# Substitutions in a minibinder against FMN reductase

The target is an NAD(P)H-dependent FMN reductase from Lactobacillaceae.

Target sequence: MTKSVIETLQDHRTRRQFTTEPISDAQFAQIITTAQQMPTSQYLQAYSLIEITQPALRQQLATITMMPTVGENGRLLVVVADQHRNVKLAPGATTRRALSEFDRFAGSIEDATLITAAMVMVAESMGLGSVVLGSINNDTQAVIDALHLPDLTLPVFGLQLGHPADVPEKKPRLGLPAVLFQDTYAEPASYQAELDRFDGVLNQYYQHRSSHARTEHLAHMTQEATHSAAKRREFLTIARQQGFLPELDQ

Starting minibinder, 67 residues: MSEAYEKVVDYYKDSEMGGYPSLEYIEPHLESEDEEAREMAKRALELDDEDEVKELVDEFFTKYVWK

This is the structural model for those sequences.
Amino acid sequence: MTKSVIETLQDHRTRRQFTTEPISDAQFAQIITTAQQMPTSQYLQAYSLIEITQPALRQQLATITMMPTVGENGRLLVVVADQHRNVKLAPGATTRRALSEFDRFAGSIEDATLITAAMVMVAESMGLGSVVLGSINNDTQAVIDALHLPDLTLPVFGLQLGHPADVPEKKPRLGLPAVLFQDTYAEPASYQAELDRFDGVLNQYYQHRSSHARTEHLAHMTQEATHSAAKRREFLTIARQQGFLPELDQ
Amino acid sequence: MSEAYEKVVDYYKDSEMGGYPSLEYIEPHLESEDEEAREMAKRALELDDEDEVKELVDEFFTKYVWK
């Protein structure tokens, strides 16, 4: 019996522990084919999915992602932004240029993101758990080499699906005054009050955790995020080496 | 393992899309024949400043874990 979309998303937690119970080929195919109904930019379907089944390769990706549990249990995908297939279907320099420039490069990442989010929702509606791994790009070149990714492809996410073995606490989200505006980018009068309210909610979340209770607020979370941004600079260089963004080579 | 290291692991776990520097990636290097790897692994687990731990963990993973 599946959960509704609303129940599924309201119950969502990233799961980091999975049991040894397998996901069947039928369930796996259903998750993917259902998620493929998400729209894609220009109907290009600019993604490919690579399931990782070899133990050595799963272990390599566990190390790359810093996620030891990726090495076993459940099923592991690498979600790939893919314009390589489309250039093969309609070959020529004009097609290659158009599909590699920023607009279609960004479109392929958008396509990959939409199908990933849909796979999460479908899997979780079936009682499975998931983790989306942006950390697949901690070493983008190693992933490209290990999976033999051709030009005009890039890894976007890892995705592990499995039967969950953990029940982490649900993380709070910003209220509507901070994220939903009307007509223009105009912060409503309640905008700052919502940020202050959320800092209070966030602080209570971290103070009531089962371990490592602490004081926390959004500005600090933002500051922490700046530490990892320098590490990700390789991604732009590697995207160009894969043939994307040719306009930056001028 | 220092309290600072545990807090750094906890910050990594706060990322909904990332992993964390599990001890299994560092502990094998505590007995490494490579003196630099050994000393960096020891420092990462013993430092008492979170920012220094984060920097050392990033350097350690780049040099000895990734690749």

The site on the target includes a largely nonpolar patch from Thr63 to Pro68, a strand around Val132, a group of basic loop residues (Arg16, Lys171, Arg173, Arg209 and Arg214), and a stretch from His220 to Lys231. All structures and binding effects described here come from computation, not measurement.

Each mutant carries substitutions in the binder and is compared with the template, the best design up to that point.

## 1. Lys54Tyr

Binder Lys54, in helix 4, forms a salt bridge with target Glu224. The Lys54Tyr variant is predicted to bind better and becomes the template.

The tyrosine hydrogen-bonds to target Glu224 and also lies against target His227. It probably gains by adding ring packing while keeping a polar link to the carboxylate.

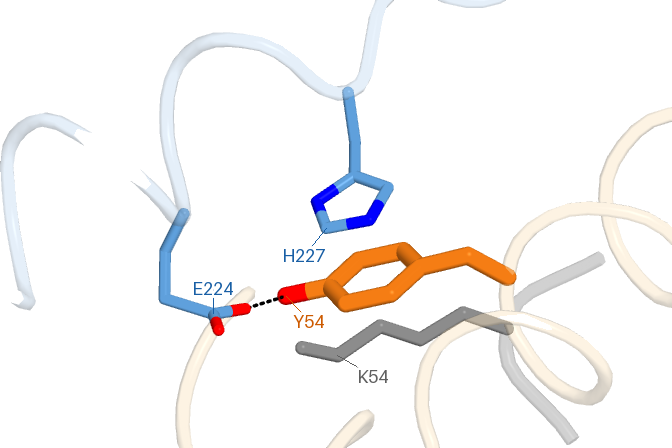
Lys54Tyr beside target Glu224 and His227, with the old side chain gray, the new one orange and target residues blue. In every panel, a dashed line is a polar contact in that particular model; some don't hold up in repeat predictions, and the text doesn't count them.

## 2. Glu16Asp + Tyr20Phe + Asp58Gln

In the binder's first loop, Glu16 pairs with target Arg173 and rests against Lys171, while Tyr20 bonds backbone to backbone with target Met66. Binder Asp58, in helix 4, contacts target Ala229 and Ala230. The predicted effect is strongly unfavorable.

The shorter aspartate pairs with target Lys171 instead of Arg173, the glutamine loses a hydrogen bond to the target Ala230 backbone, and the phenylalanine keeps its backbone bond. Binder Tyr54 also loses its bond to target Glu224. Any of these losses could contribute.

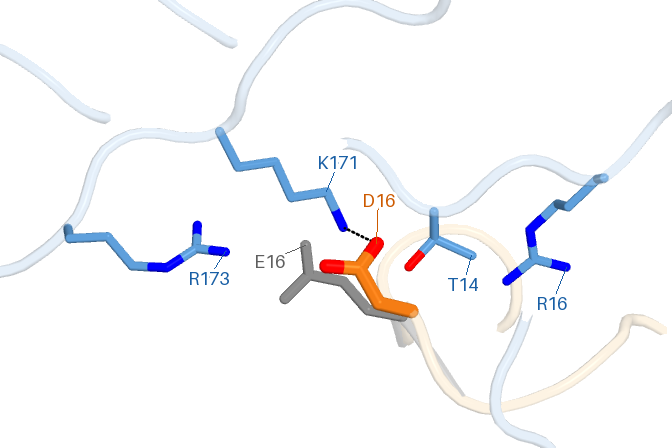
Glu16Asp with target Thr14, Arg16, Lys171 and Arg173.

## 3. Tyr54Lys + Glu55Asp + Tyr64Phe

Of these three helix 4 residues, only Tyr54 has steady partners, target Glu224 and His227. Applied to the template, the substitutions yield a looser predicted binder.

The lysine regains its salt bridge but gives up the packing on target His227. The aspartate only grazes that histidine, and the phenylalanine finds no stable contact. Reversal of mutant 1 is the simplest explanation.

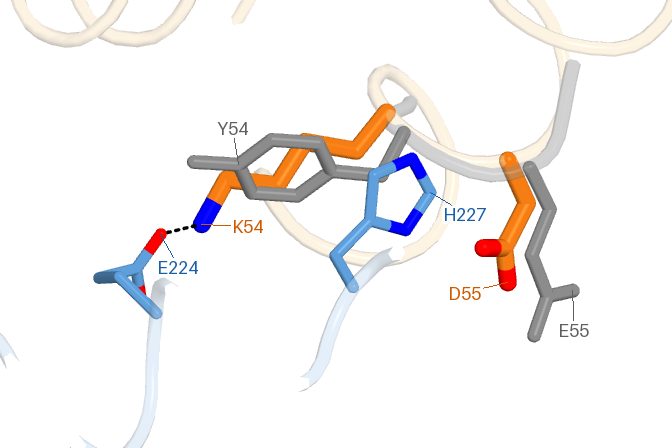
Tyr54Lys + Glu55Asp near target Glu224 and His227.

## 4. Tyr12His + Glu16Lys + Tyr25Phe

Binder Tyr12 (helix 1) and Tyr25 (helix 2) both lean on target Met66, and binder Glu16 pairs with target Arg173. This mutant is expected to bind far less avidly than the template.

The binder cannot be placed reliably, so its new contacts are unknown. A lysine facing target Lys171 and Arg173 would plausibly be repelled, but the three effects cannot be separated here.

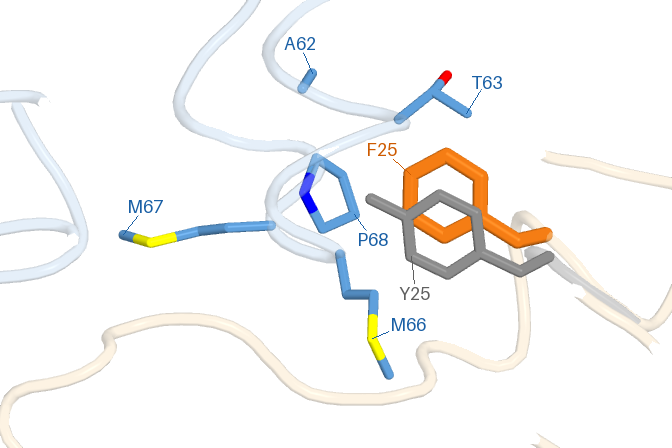
Tyr25Phe with target Thr63, Met66, Met67 and Pro68.

## 5. Tyr11Leu + Tyr20Val

Binder Tyr11, in helix 1, lies against target Arg214, His220 and Glu224, and binder Tyr20 makes a backbone bond to target Met66. The predicted affinity of this mutant trails the template's by a wide margin.

The leucine no longer reaches target His220, and binder Tyr54 loses its hydrogen bond to target Glu224. The valine keeps the backbone bond. The cost may come from lost aromatic packing, or from a β-branched residue fitting the loop poorly.

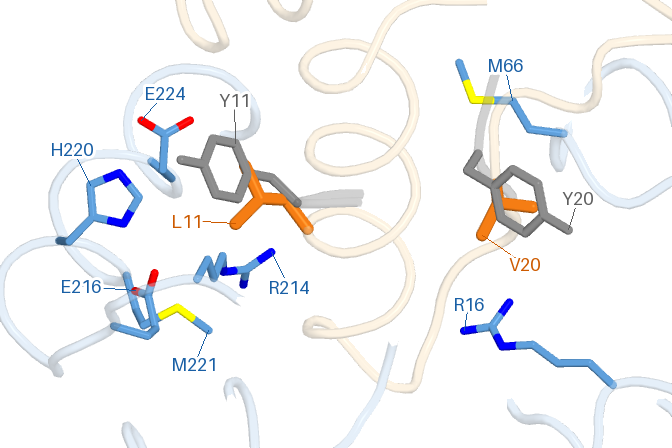
Tyr11Leu + Tyr20Val with target Met66, Arg214, His220 and Glu224.

## 6. Thr62Gly + Trp66Phe

Binder Thr62, in helix 4, touches target Lys231. Binder Trp66, near the C-terminus, contacts target Thr63, Ile64, Met66, Asn138, Asp139 and Lys231, and hydrogen-bonds to the Thr63 backbone. The variant is predicted to bind about equally well, so the template stays.

The phenylalanine loses the hydrogen bond and the contact with target Lys231, which the glycine hardly reaches. The other packing survives, suggesting that a smaller ring suffices.

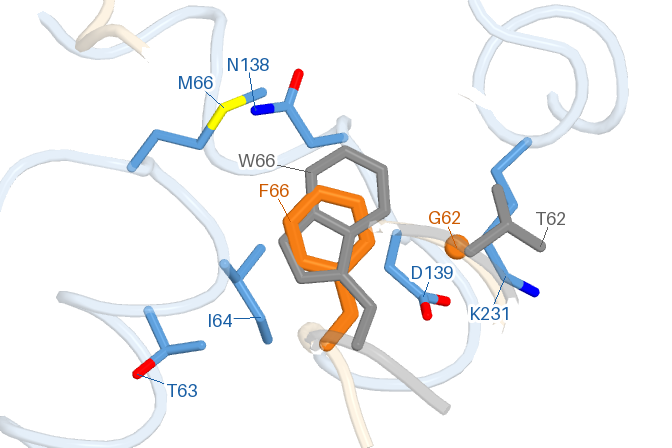
Thr62Gly + Trp66Phe with target Thr63, Ile64, Met66, Asn138, Asp139 and Lys231.

## 7. Tyr25Phe + Thr62Gly + Trp66Phe

The previous pair returns with a change at binder Tyr25, which touches target Met66 and Pro68 and hydrogen-bonds to the Met67 backbone. The computed effect is favorable, and all three substitutions enter the template.

Binder Phe25 gives up the hydrogen bond and adds packing against target Thr63, while the other two behave as in mutant 6. That comparison points to Tyr25Phe as the source of the gain in this background, probably because a nonpolar side chain suits this patch.

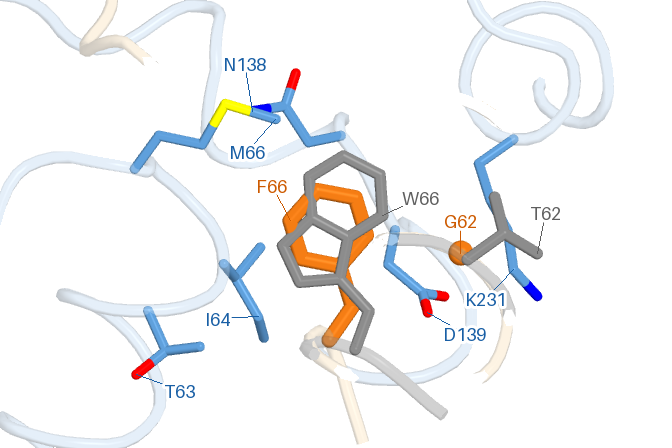
Thr62Gly + Trp66Phe beside target Thr63, Met66, Asn138 and Lys231.

## 8. Glu16Val + Glu24Gln + Tyr54Phe

Binder Glu16 pairs with target Arg173, binder Glu24 (helix 2) touches target Pro68, and binder Tyr54 bonds to target Glu224. Together, the substitutions yield a much looser binder in the prediction.

The valine loses the salt bridge and the packing on target Lys171. The phenylalanine still meets target His227 but has no hydroxyl for Glu224, and the glutamine keeps its contact. The lost polar links are the likely cause.

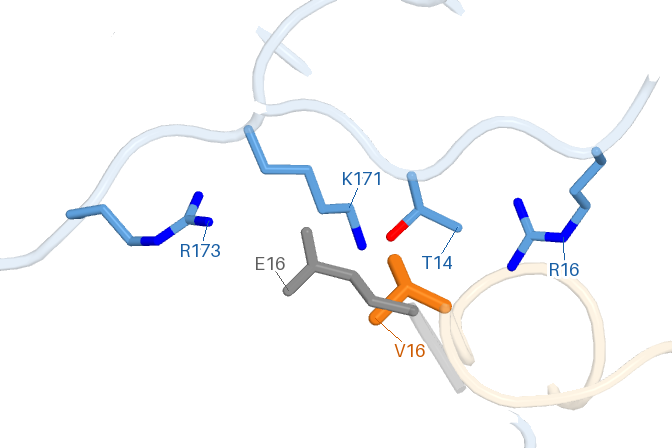
Glu16Val with target Thr14, Arg16, Lys171 and Arg173.

## 9. Glu16Ser

Besides engaging target Arg173 and Lys171, binder Glu16 bonds through its backbone to target Thr14. The Glu16Ser mutant is expected to bind less avidly than the template.

The serine replaces these contacts with a backbone hydrogen bond to target Arg16. As a lone substitution, it shows that the glutamate contributes, presumably through its charge and reach.

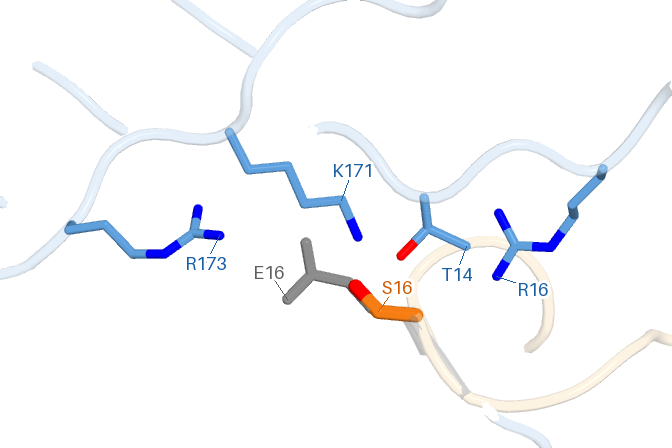
Glu16Ser among target Thr14, Arg16, Lys171 and Arg173.

## 10. Glu16Asp + Tyr54Lys + Gly62Lys

Binder Glu16 engages target Arg173, binder Tyr54 meets target Glu224 and His227, and binder Gly62 just brushes target Lys231. The modelled affinity of the mutant falls far below the template's.

Every new side chain forms a salt bridge: Asp16 with target Lys171, Lys54 with target Glu224, and Lys62 with target Asp139 and Glu234. These apparently do not offset losing the tyrosine ring, the pairing with target Arg173, and binder Asp58's hold on target Ala229 and Ala230.

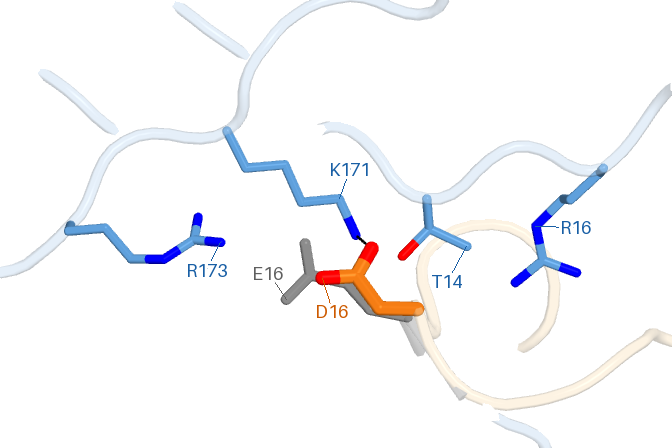
Glu16Asp near target Thr14, Arg16, Lys171 and Arg173.

## 11. Glu16Asp + Phe61Tyr

Binder Glu16 reaches target Arg173, and binder Phe61, in helix 4, rests on target Met66. This variant is predicted to bind far worse.

The tyrosine keeps the methionine contact, while the aspartate again switches to target Lys171. Aspartate seems too short for target Arg173, although it is never tested alone, and a new hydroxyl near the nonpolar patch may also be costly.

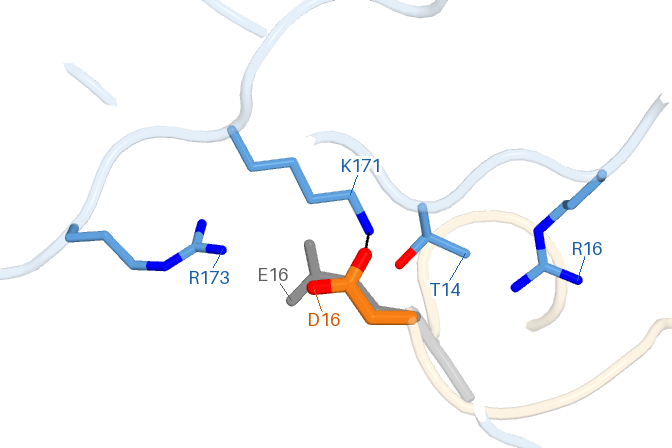
Glu16Asp alongside target Lys171 and Arg173.

## 12. Tyr54Ile

Binder Tyr54 hydrogen-bonds to target Glu224 and lies against His227. Isoleucine here is computed to be strongly unfavorable.

It still touches target His227 but offers Glu224 no partner, and binder Asp51 now sits close to that like charge. Tyrosine and lysine both engage the carboxylate, so packing alone appears insufficient.

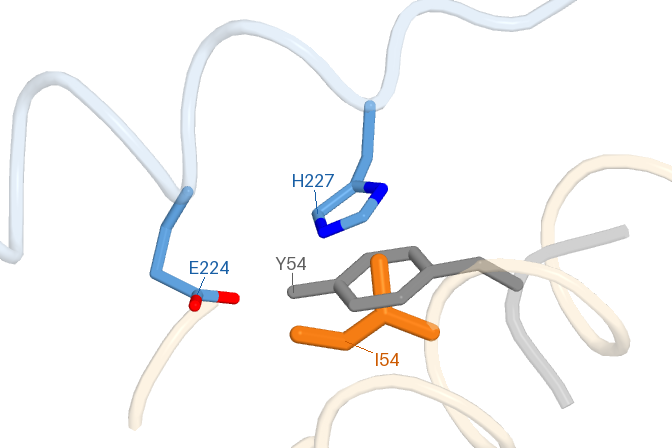
Tyr54Ile with target Glu224 and His227.

## 13. Phe25Leu + Ala44Leu

Binder Phe25 covers target Thr63, Met66 and Pro68, whereas binder Ala44, in helix 3, has no stable target contact. The pair yields a tighter predicted binder and is carried into the template.

Binder Leu25 keeps target Thr63 and Met66 but leaves Pro68, and binder Leu44 stays off the interface. Binder Asp51 gains a hydrogen bond to target His227. The contacts do not clearly explain the gain, and neither substitution can take sole credit.

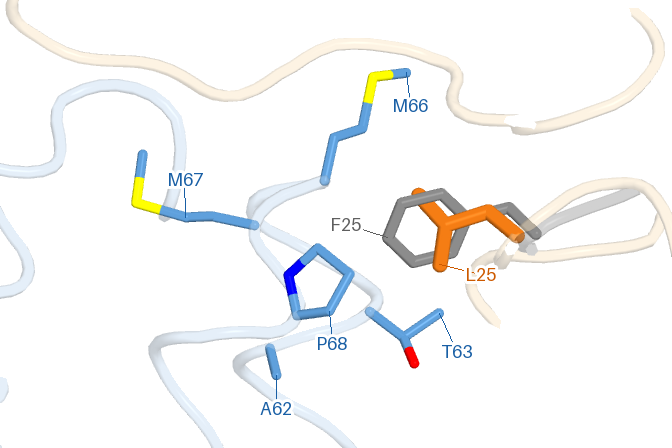
Phe25Leu with target Thr63, Met66 and Pro68.

## 14. Asp10Asn + Phe61Trp + Gly62Pro

Binder Asp10, in helix 1, forms salt bridges with target Arg209 and Arg214. Binder Phe61 touches target Met66, and binder Gly62 grazes target Lys231. The mutant is expected to bind much less avidly than the template.

The asparagine loses the salt bridges, though binder Asp14 picks up target Arg209. The tryptophan stays on target Met66 and the proline meets target Lys231, but binder Leu25 leaves target Thr63. Lost charge, extra bulk and a proline in a helix are all plausible causes.

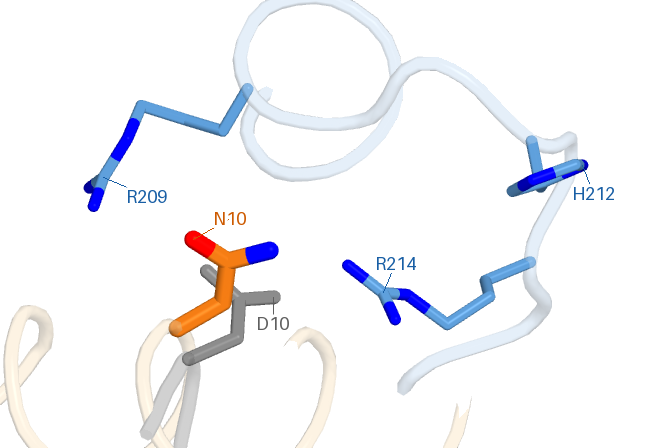
Asp10Asn with target Arg209, His212 and Arg214.

## 15. Phe61Leu

Binder Phe61 is one of the side chains surrounding target Met66. The predicted affinity with leucine here trails far behind the template's.

The leucine still touches the methionine, but binder Glu24 and Leu25 lose target Pro68 and Thr63, respectively. The phenyl ring's shape may help seat helix 2 on the patch.

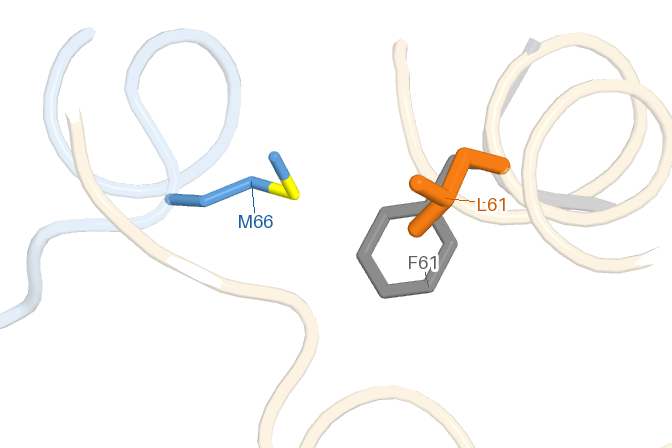
Phe61Leu beside target Met66.

## 16. Asp10Ala + Leu25Met

Binder Asp10 pairs with target Arg209 and Arg214, and binder Leu25 lies on target Thr63 and Met66. The variant is predicted to bind worse.

The methionine keeps the leucine's contacts, although binder Glu24 leaves target Pro68. The alanine loses the salt bridges, and binder Asp14 again takes up target Arg209. The missing charge is a likely cause but is not isolated.

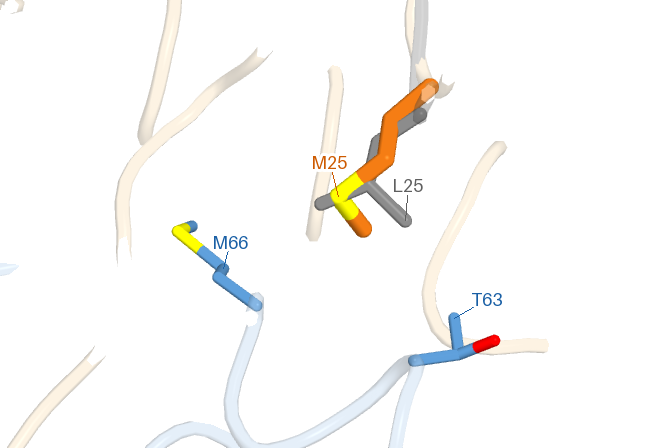
Leu25Met with target Thr63 and Met66.

## The final design and what the target favors

Mutant 13 is the best design and is predicted to bind far better than the start. Relative to that start, it carries Tyr25Leu + Ala44Leu + Lys54Tyr + Thr62Gly + Trp66Phe.

Final sequence: MSEAYEKVVDYYKDSEMGGYPSLELIEPHLESEDEEAREMAKRLLELDDEDEVYELVDEFFGKYVFK

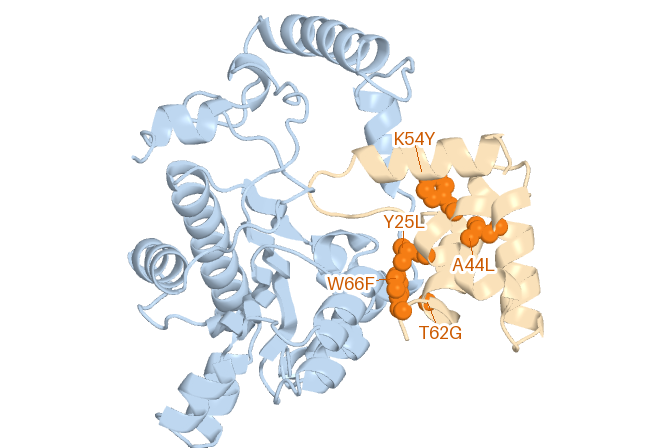
The final complex, with the target pale blue, the binder pale orange and side chains that differ from the start as orange spheres.

Around target Met66, the predictions favor nonpolar binder side chains that fit closely: leucine or phenylalanine at 25, phenylalanine at 61, and phenylalanine or tryptophan at 66. At binder position 54 they favor tyrosine, which engages both target Glu224 and His227.

Facing the target's basic loops, they favor glutamate at binder position 16. Keeping binder Asp10 and Tyr11 also looks preferable, though only combined substitutions support this. The binder loop from 15 to 20 attaches largely through backbone hydrogen bonds, so its shape is probably worth preserving.

The predictions argue against shortening or neutralizing the acid at 16, putting a purely nonpolar residue at 54, and changing the size of the side chain at 61.